# Side-chain substitutions in a minibinder against a Streptomyces RidA family protein

The target is a RidA family protein from an unclassified Streptomyces. The site is a mostly helical surface bordered by loops.

Target sequence: MTVEISRINPEQLHPTPGYHHITVVEAGRTAYLAGQCPLDPSGTLVGPGDLDAQIDQVAGNALVALHAVGAGPAQVVRSVIYVVSDDPPVLGAAWRRLTGSVIGPAFSTASTLLGVAALGFSGQLVEVDLTVALPA

Starting minibinder, 65 residues: SRDFSDFFAYLLSPKVSDVARKSILKTFLQIAKKEGDKKAFEEFMKIAKKLGPEYEEIVKEVEAQ

A model of the two together, with the target as the first chain:
Amino acid sequence: MTVEISRINPEQLHPTPGYHHITVVEAGRTAYLAGQCPLDPSGTLVGPGDLDAQIDQVAGNALVALHAVGAGPAQVVRSVIYVVSDDPPVLGAAWRRLTGSVIGPAFSTASTLLGVAALGFSGQLVEVDLTVALPA
Amino acid sequence: SRDFSDFFAYLLSPKVSDVARKSILKTFLQIAKKEGDKKAFEEFMKIAKKLGPEYEEIVKEVEAQ
Repeated sequence: MTVEISRINPEQLHPTPGYHHITVVEAGRTAYLAGQCPLDPSGTLVGPGDLDAQIDQVAGNALVALHAVGAGPAQVVRSVIYVVSDDPPVLGAAWRRLTGSVIGPAFSTASTLLGVAALGFSGQLVEVDLTVALPA
Repeated sequence: SRDFSDFFAYLLSPKVSDVARKSILKTFLQIAKKEGDKKAFEEFMKIAKKLGPEYEEIVKEVEAQ
């Protein structure tokens, strides 16, 4: 049995820039990925001071996590993007870089984009939290 | 489960920063090696050759592990 995923934008809600207001998963298993950080396997920050490089590293790390559960970006049903910034244009640029990346389909689902004061690792500027639908 | 096509697409994307691409190539090679996927490993080697000597050094490093 395959996983049925529905993405819904009611006409009564604002138009969205690629994500959907609602994602419905009918049945199956759910994988909750830990927030993906811009660290290499040794725990070293990739791209200090460079948000774009950190976004790219996070996208690659997300592919690793998805591969580990036998999934691809299209099976993501919820995403949250955290960016260390209080500047909406910076948040918008991060959104566009992620949606234009190989993991772009992960952001067609129910998505949240937040500016935050800090993230957990020293120098960390971005984190991506993904929830994945898997077949039974 | 799934093949390595998303990994190849990541590495071939001109949008990916060089520092992240190097870091992630190493990880993708390590995954292919651990899984015994010689065909995928060879594809990563071909991509590394296209990208340049610094990327080929990463292949050698992973081969020695």

Two binder helices lie against the target stretch from A53 to H67, which has polar D56 and Q57 toward one end and hydrophobic L63 and V64 toward the other. Nobody measured binding here; all structures and outcomes are computational predictions. Each variant makes one substitution in the best design so far, and it is carried forward only where stated.

## S23W

Binder S23, in helix 2, hydrogen bonds to target Q57. With tryptophan there, predicted binding is much weaker. The variant cannot be placed reliably on the target, probably because a bulky ring neither fits the space nor replaces the hydroxyl's bond.

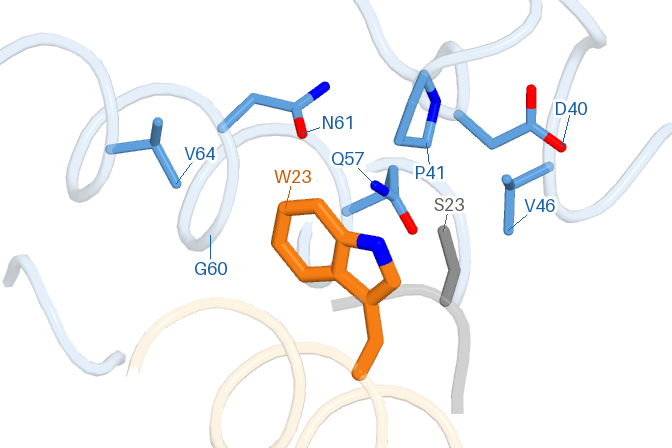
S23W, with the old side chain gray, the new one orange, and target residues including P41, V46 and Q57 blue. The close-ups each come from a single predicted structure, whose polar contacts are dashed; the text follows the consensus of the predictions, so the two can differ.

## Y10R

In helix 1, binder Y10 hydrogen bonds to the backbone of target D56 and rests on A59, G60 and L63. The arginine variant is predicted to bind far more weakly. No dependable complex emerges, which suggests that a flexible, charged chain is a poor substitute for the phenol ring.

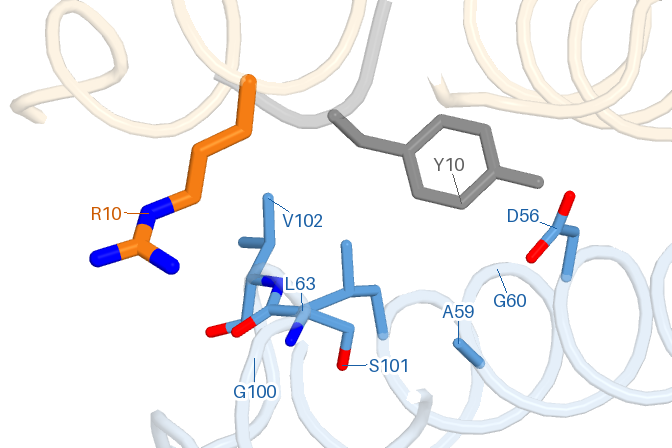
Y10R laid onto the earlier design's pose, near target D56, A59, G60 and L63.

## R2H

Binder R2, in the N-terminal loop, only grazes target H67. Histidine is expected to help, and R2H is carried forward. The new ring lies against target H67 and hydrogen bonds to it, which may secure this edge of the interface.

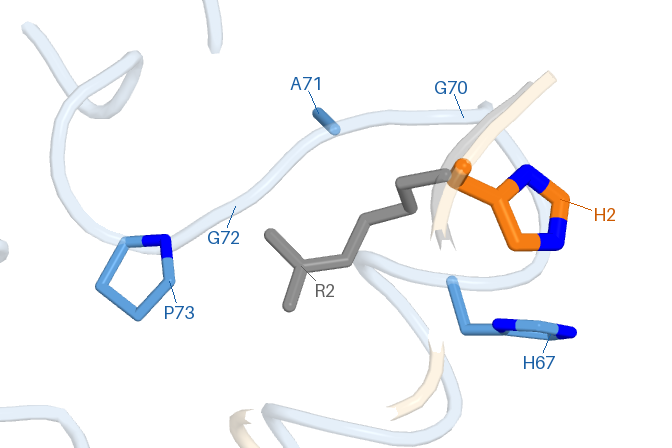
R2H beside target H67 and residues G70 to P73.

## D6E

Binder D6, in helix 1, sits against target L63 and V102. Lengthening it to glutamate leaves predicted binding about the same. E6 also reaches target P73, but binder Y10 loses its packing against target D56, so the changes may cancel.

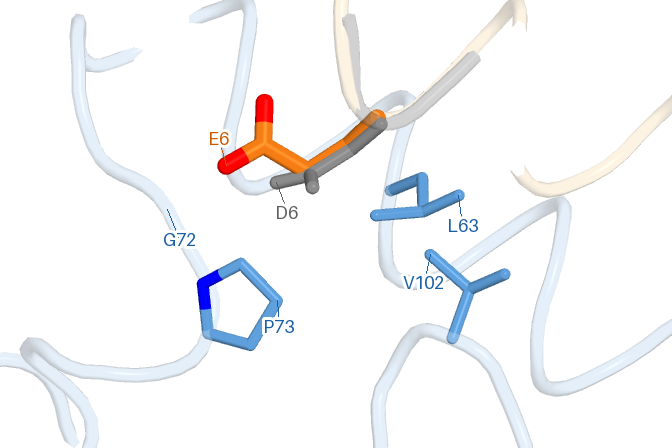
D6E with target L63, P73 and V102.

## Y10W

Tryptophan replaces binder Y10, which covers target D56, A59, G60 and L63 and bonds to the D56 backbone. Predicted binding is weaker. W10 touches target D56, A59, S101 and V102 without that bond, and binder D6 loses its contacts. Taken with Y10R, this suggests the site needs tyrosine's particular shape and hydroxyl.

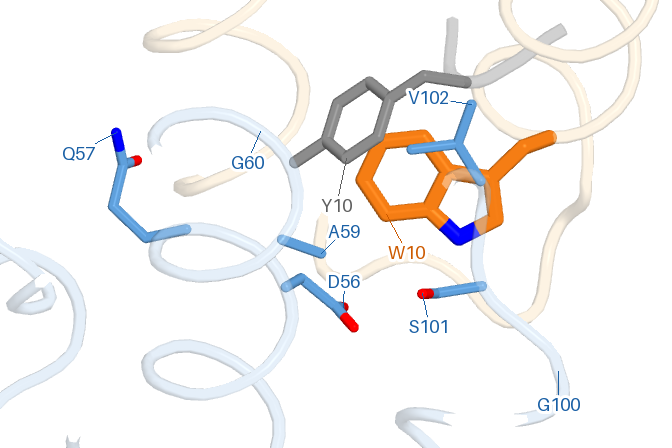
Y10W among target D56, A59, S101 and V102.

## I31Y

Binder I31, in helix 2, leans on target V64. Tyrosine is computed to be roughly neutral. It keeps that contact and hydrogen bonds to target H67 and the A68 backbone. However, binder S17, V19 and A20 each lose a packing contact, possibly offsetting the gains.

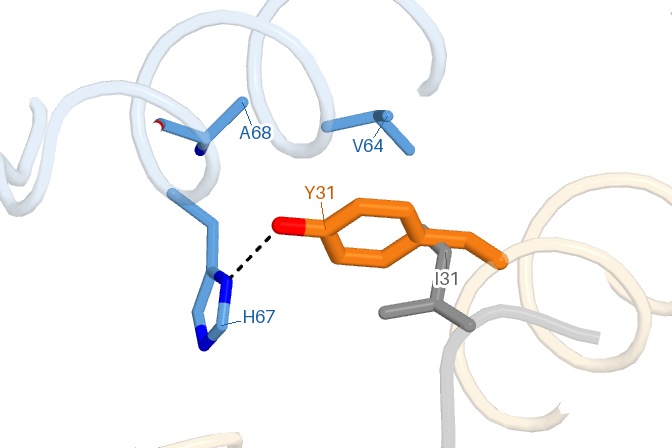
I31Y with target V64, H67 and A68.

## K15N

Binder K15, in the loop between the helices, hydrogen bonds through its backbone to target R97. The asparagine variant is predicted to bind more tightly and becomes the best design so far. The backbone bond is unchanged, so the contacts do not explain the gain. Asparagine may suit the loop's shape, or removing a positive charge near an arginine may help.

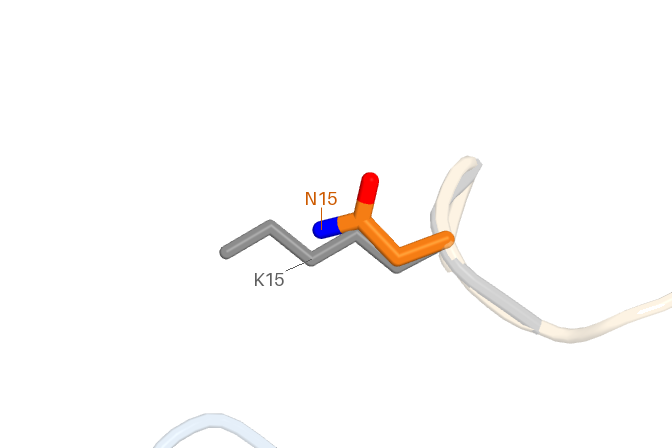
K15N, with no target residue close enough to be drawn.

## H2R

In the model that includes N15, binder H2 only brushes target H67. Restoring arginine makes little difference to predicted binding, so H2 stays. R2 makes equally marginal contact, which casts doubt on how much the histidine's hydrogen bond contributes.

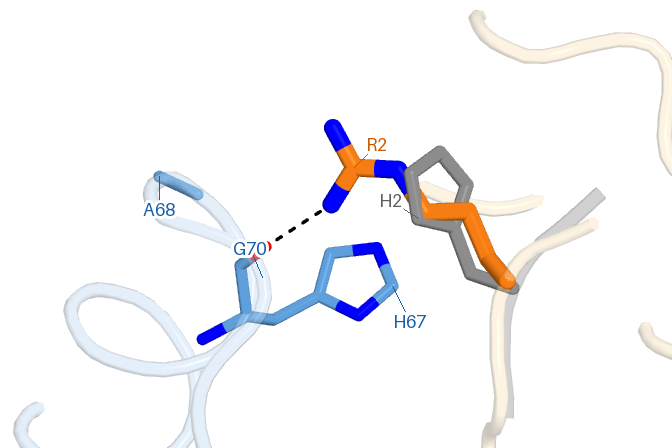
H2R near target H67, A68 and G70.

## A20T

Binder A20, in helix 2, nestles against target D56 and Q57. Threonine is computed to be strongly unfavorable. It adds a hydrogen bond to the target A53 backbone, but binder Y10 and V19 lose packing against target D56 and V46, respectively. The branched side chain probably wedges the surfaces apart.

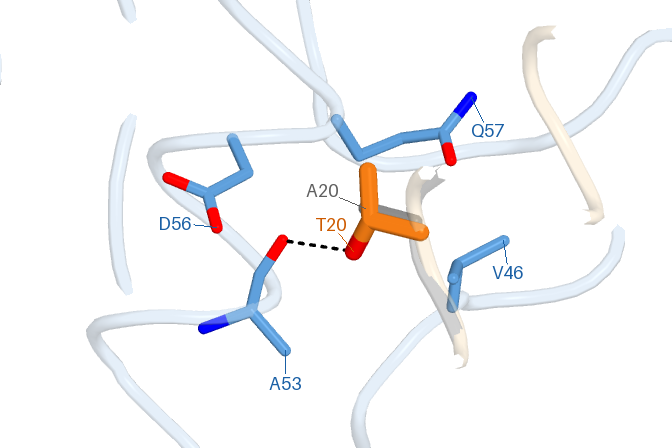
A20T with target V46, A53, D56 and Q57.

## A20V

Valine replaces the same binder alanine, whose methyl faces target D56 and Q57. Predicted binding is far weaker. V20 additionally touches target A53, while binder S17 loses that contact and its side-chain hydrogen bond to target D56. Since polar threonine and nonpolar valine fare alike, bulk is the likely problem.

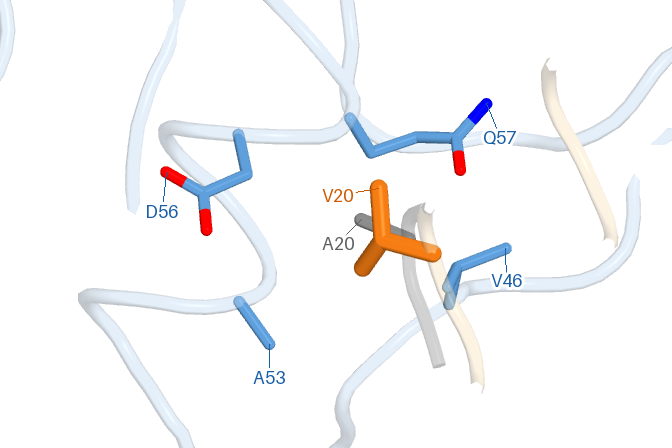
A20V facing target A53, D56 and Q57.

## T27I

In the best design so far, binder T27 in helix 2 touches target P41. Isoleucine is expected neither to help nor to hurt. It keeps that contact and adds target V64, suggesting that neither the hydroxyl nor extra hydrophobic surface matters much here.

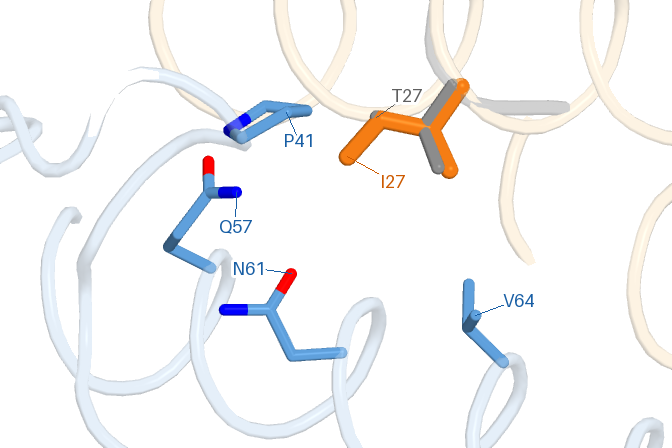
T27I near target P41, N61 and V64.

## V19K

Binder V19, early in helix 2, meets target V46. Lysine is expected to hurt. It forms a salt bridge with target D50 but gives up V46, and an ion pair competing with water may be worth less than the hydrophobic contact.

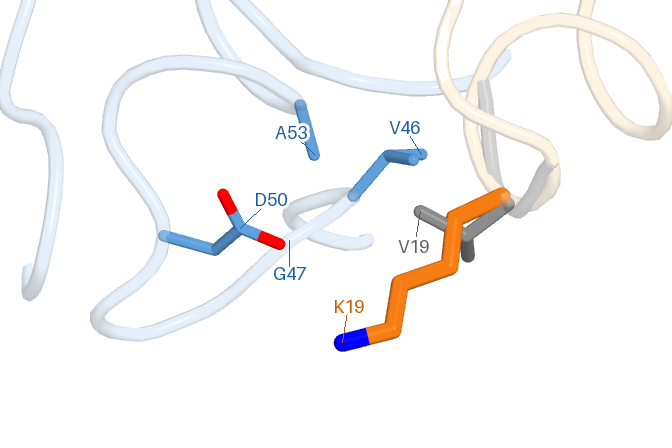
V19K with target V46 and D50.

## F28T

The ring of binder F28, in helix 2, lies against target V64. Shrinking it to threonine leaves predicted binding essentially unchanged. T28 has no lasting contact with the target, but binder F7 now reaches target V64 and may compensate.

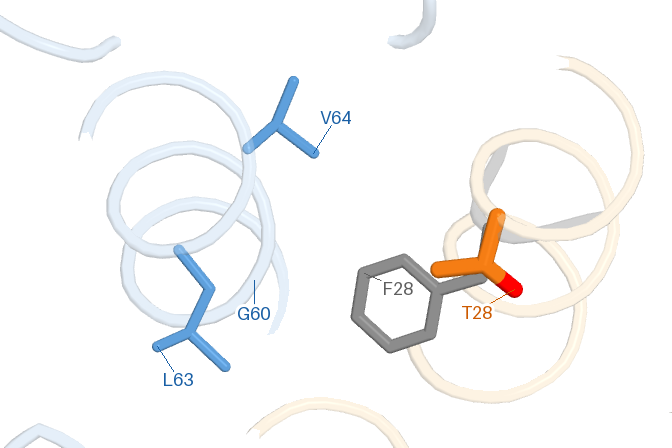
F28T near target G60, L63 and V64.

## F4N

Binder F4, in helix 1, rests on target H67. With asparagine, the design is predicted to bind more weakly. N4 hardly reaches the histidine, so lost ring-to-ring packing is the likely cost.

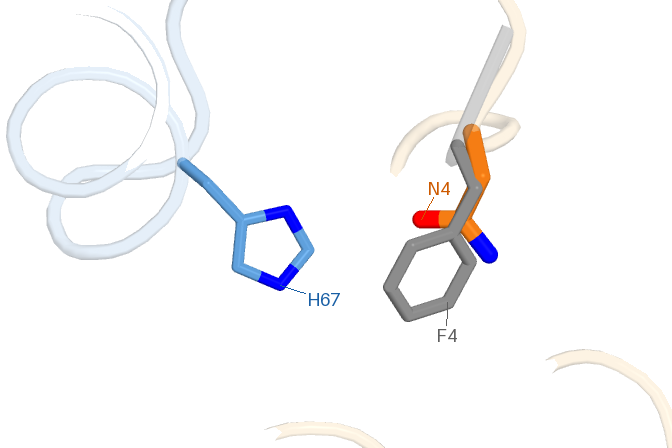
F4N beside target H67.

## A20D

Aspartate takes the place of binder A20, next to target D56 and Q57. The substitution is expected to hurt badly. The model finds no convincing bound arrangement. This side chain also exceeds alanine in size, and repulsion from target D56 probably compounds the crowding.

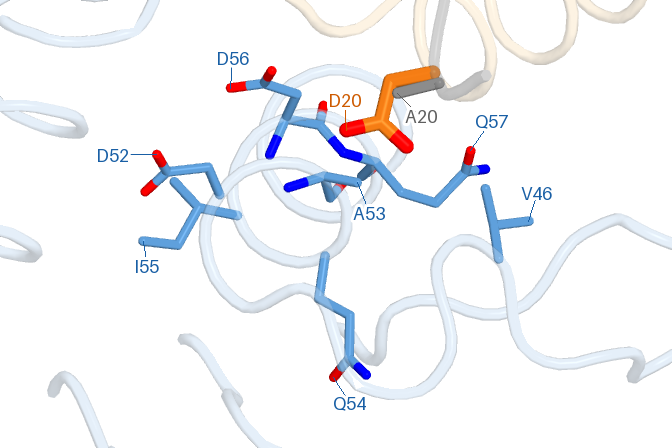
A20D laid onto the earlier design's pose, near target A53, D56 and Q57.

## S23M

Binder S23 now touches target V46 as well as hydrogen bonding to Q57. Methionine is computed to be highly unfavorable. It loses both interactions and contacts target D40 instead. As with tryptophan, a large side chain seems unable to do the small hydroxyl's job.

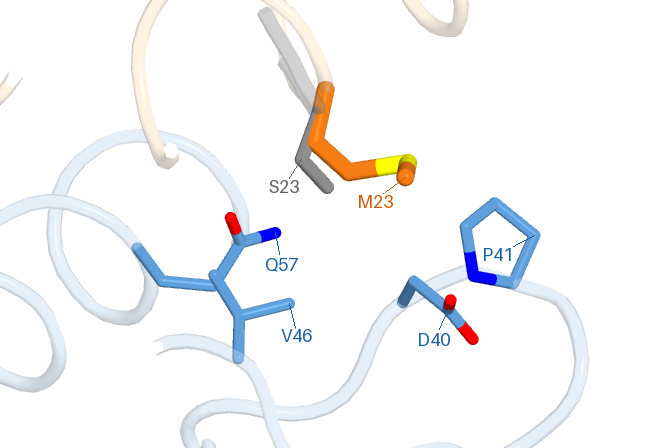
S23M with target D40, P41, V46 and Q57.

## I24Q

Binder I24, in helix 2, lies over target Q57 and G60. Predicted binding is stronger with glutamine, and I24Q is carried forward. Q24 keeps both contacts and hydrogen bonds to target N61 and the Q57 backbone, while binder F7 gains target V64. The amide likely satisfies polar groups that isoleucine cannot.

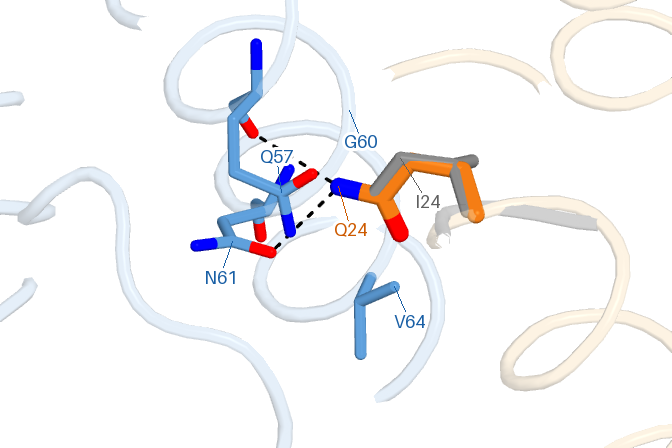
I24Q with target Q57, G60, N61 and V64.

## F7L

Binder F7, in helix 1, spans target L63, V64 and H67. The leucine variant is predicted to bind about as tightly. L7 retains only target L63, and the contacts do not explain why the loss costs so little.

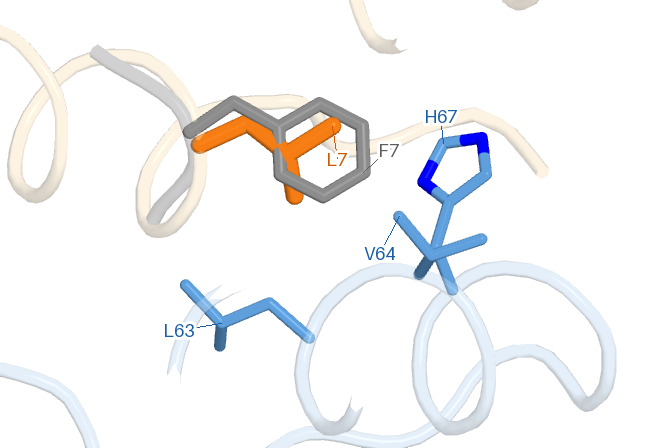
F7L near target L63, V64 and H67.

## The design with R2H, K15N and I24Q

The best design overall combines R2H, K15N and I24Q. It is predicted to bind much more tightly than the starting design, and its interface is modelled with confidence.

Final sequence: SHDFSDFFAYLLSPNVSDVARKSQLKTFLQIAKKEGDKKAFEEFMKIAKKLGPEYEEIVKEVEAQ

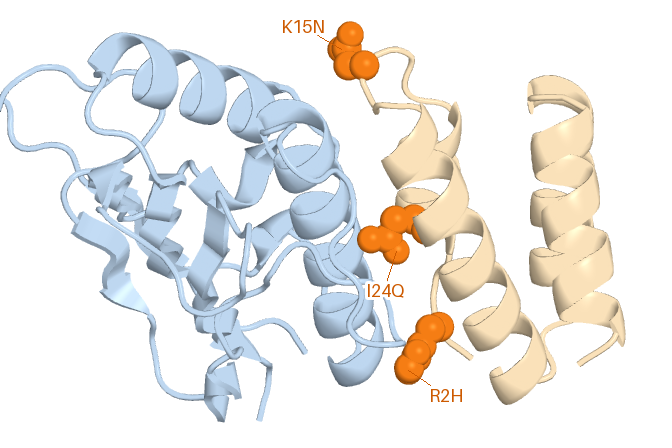
The whole final complex, with the target pale blue, the binder pale orange, and the side chains from R2H, K15N and I24Q as orange spheres.

## What this target wants from a binder

The predictions favor a close fit around target D56 to N61. On the binder, that means tyrosine at position 10 to bond to the target backbone, tiny alanine at 20, serine at 23 to pair with target Q57, and glutamine at 24 to reach target N61. Around this center, they favor hydrophobic valine at 19, an aromatic ring at 4, asparagine at 15 and, less certainly, histidine at 2.

Binder positions 6, 7, 27, 28 and 31 each tolerate the one alternative tried. The predictions argue against added bulk at 20 or 23, arginine or tryptophan at 10, and trading the packing at 4 or 19 for a polar group. A new hydrogen bond or salt bridge appears to pay off only when the existing packing survives.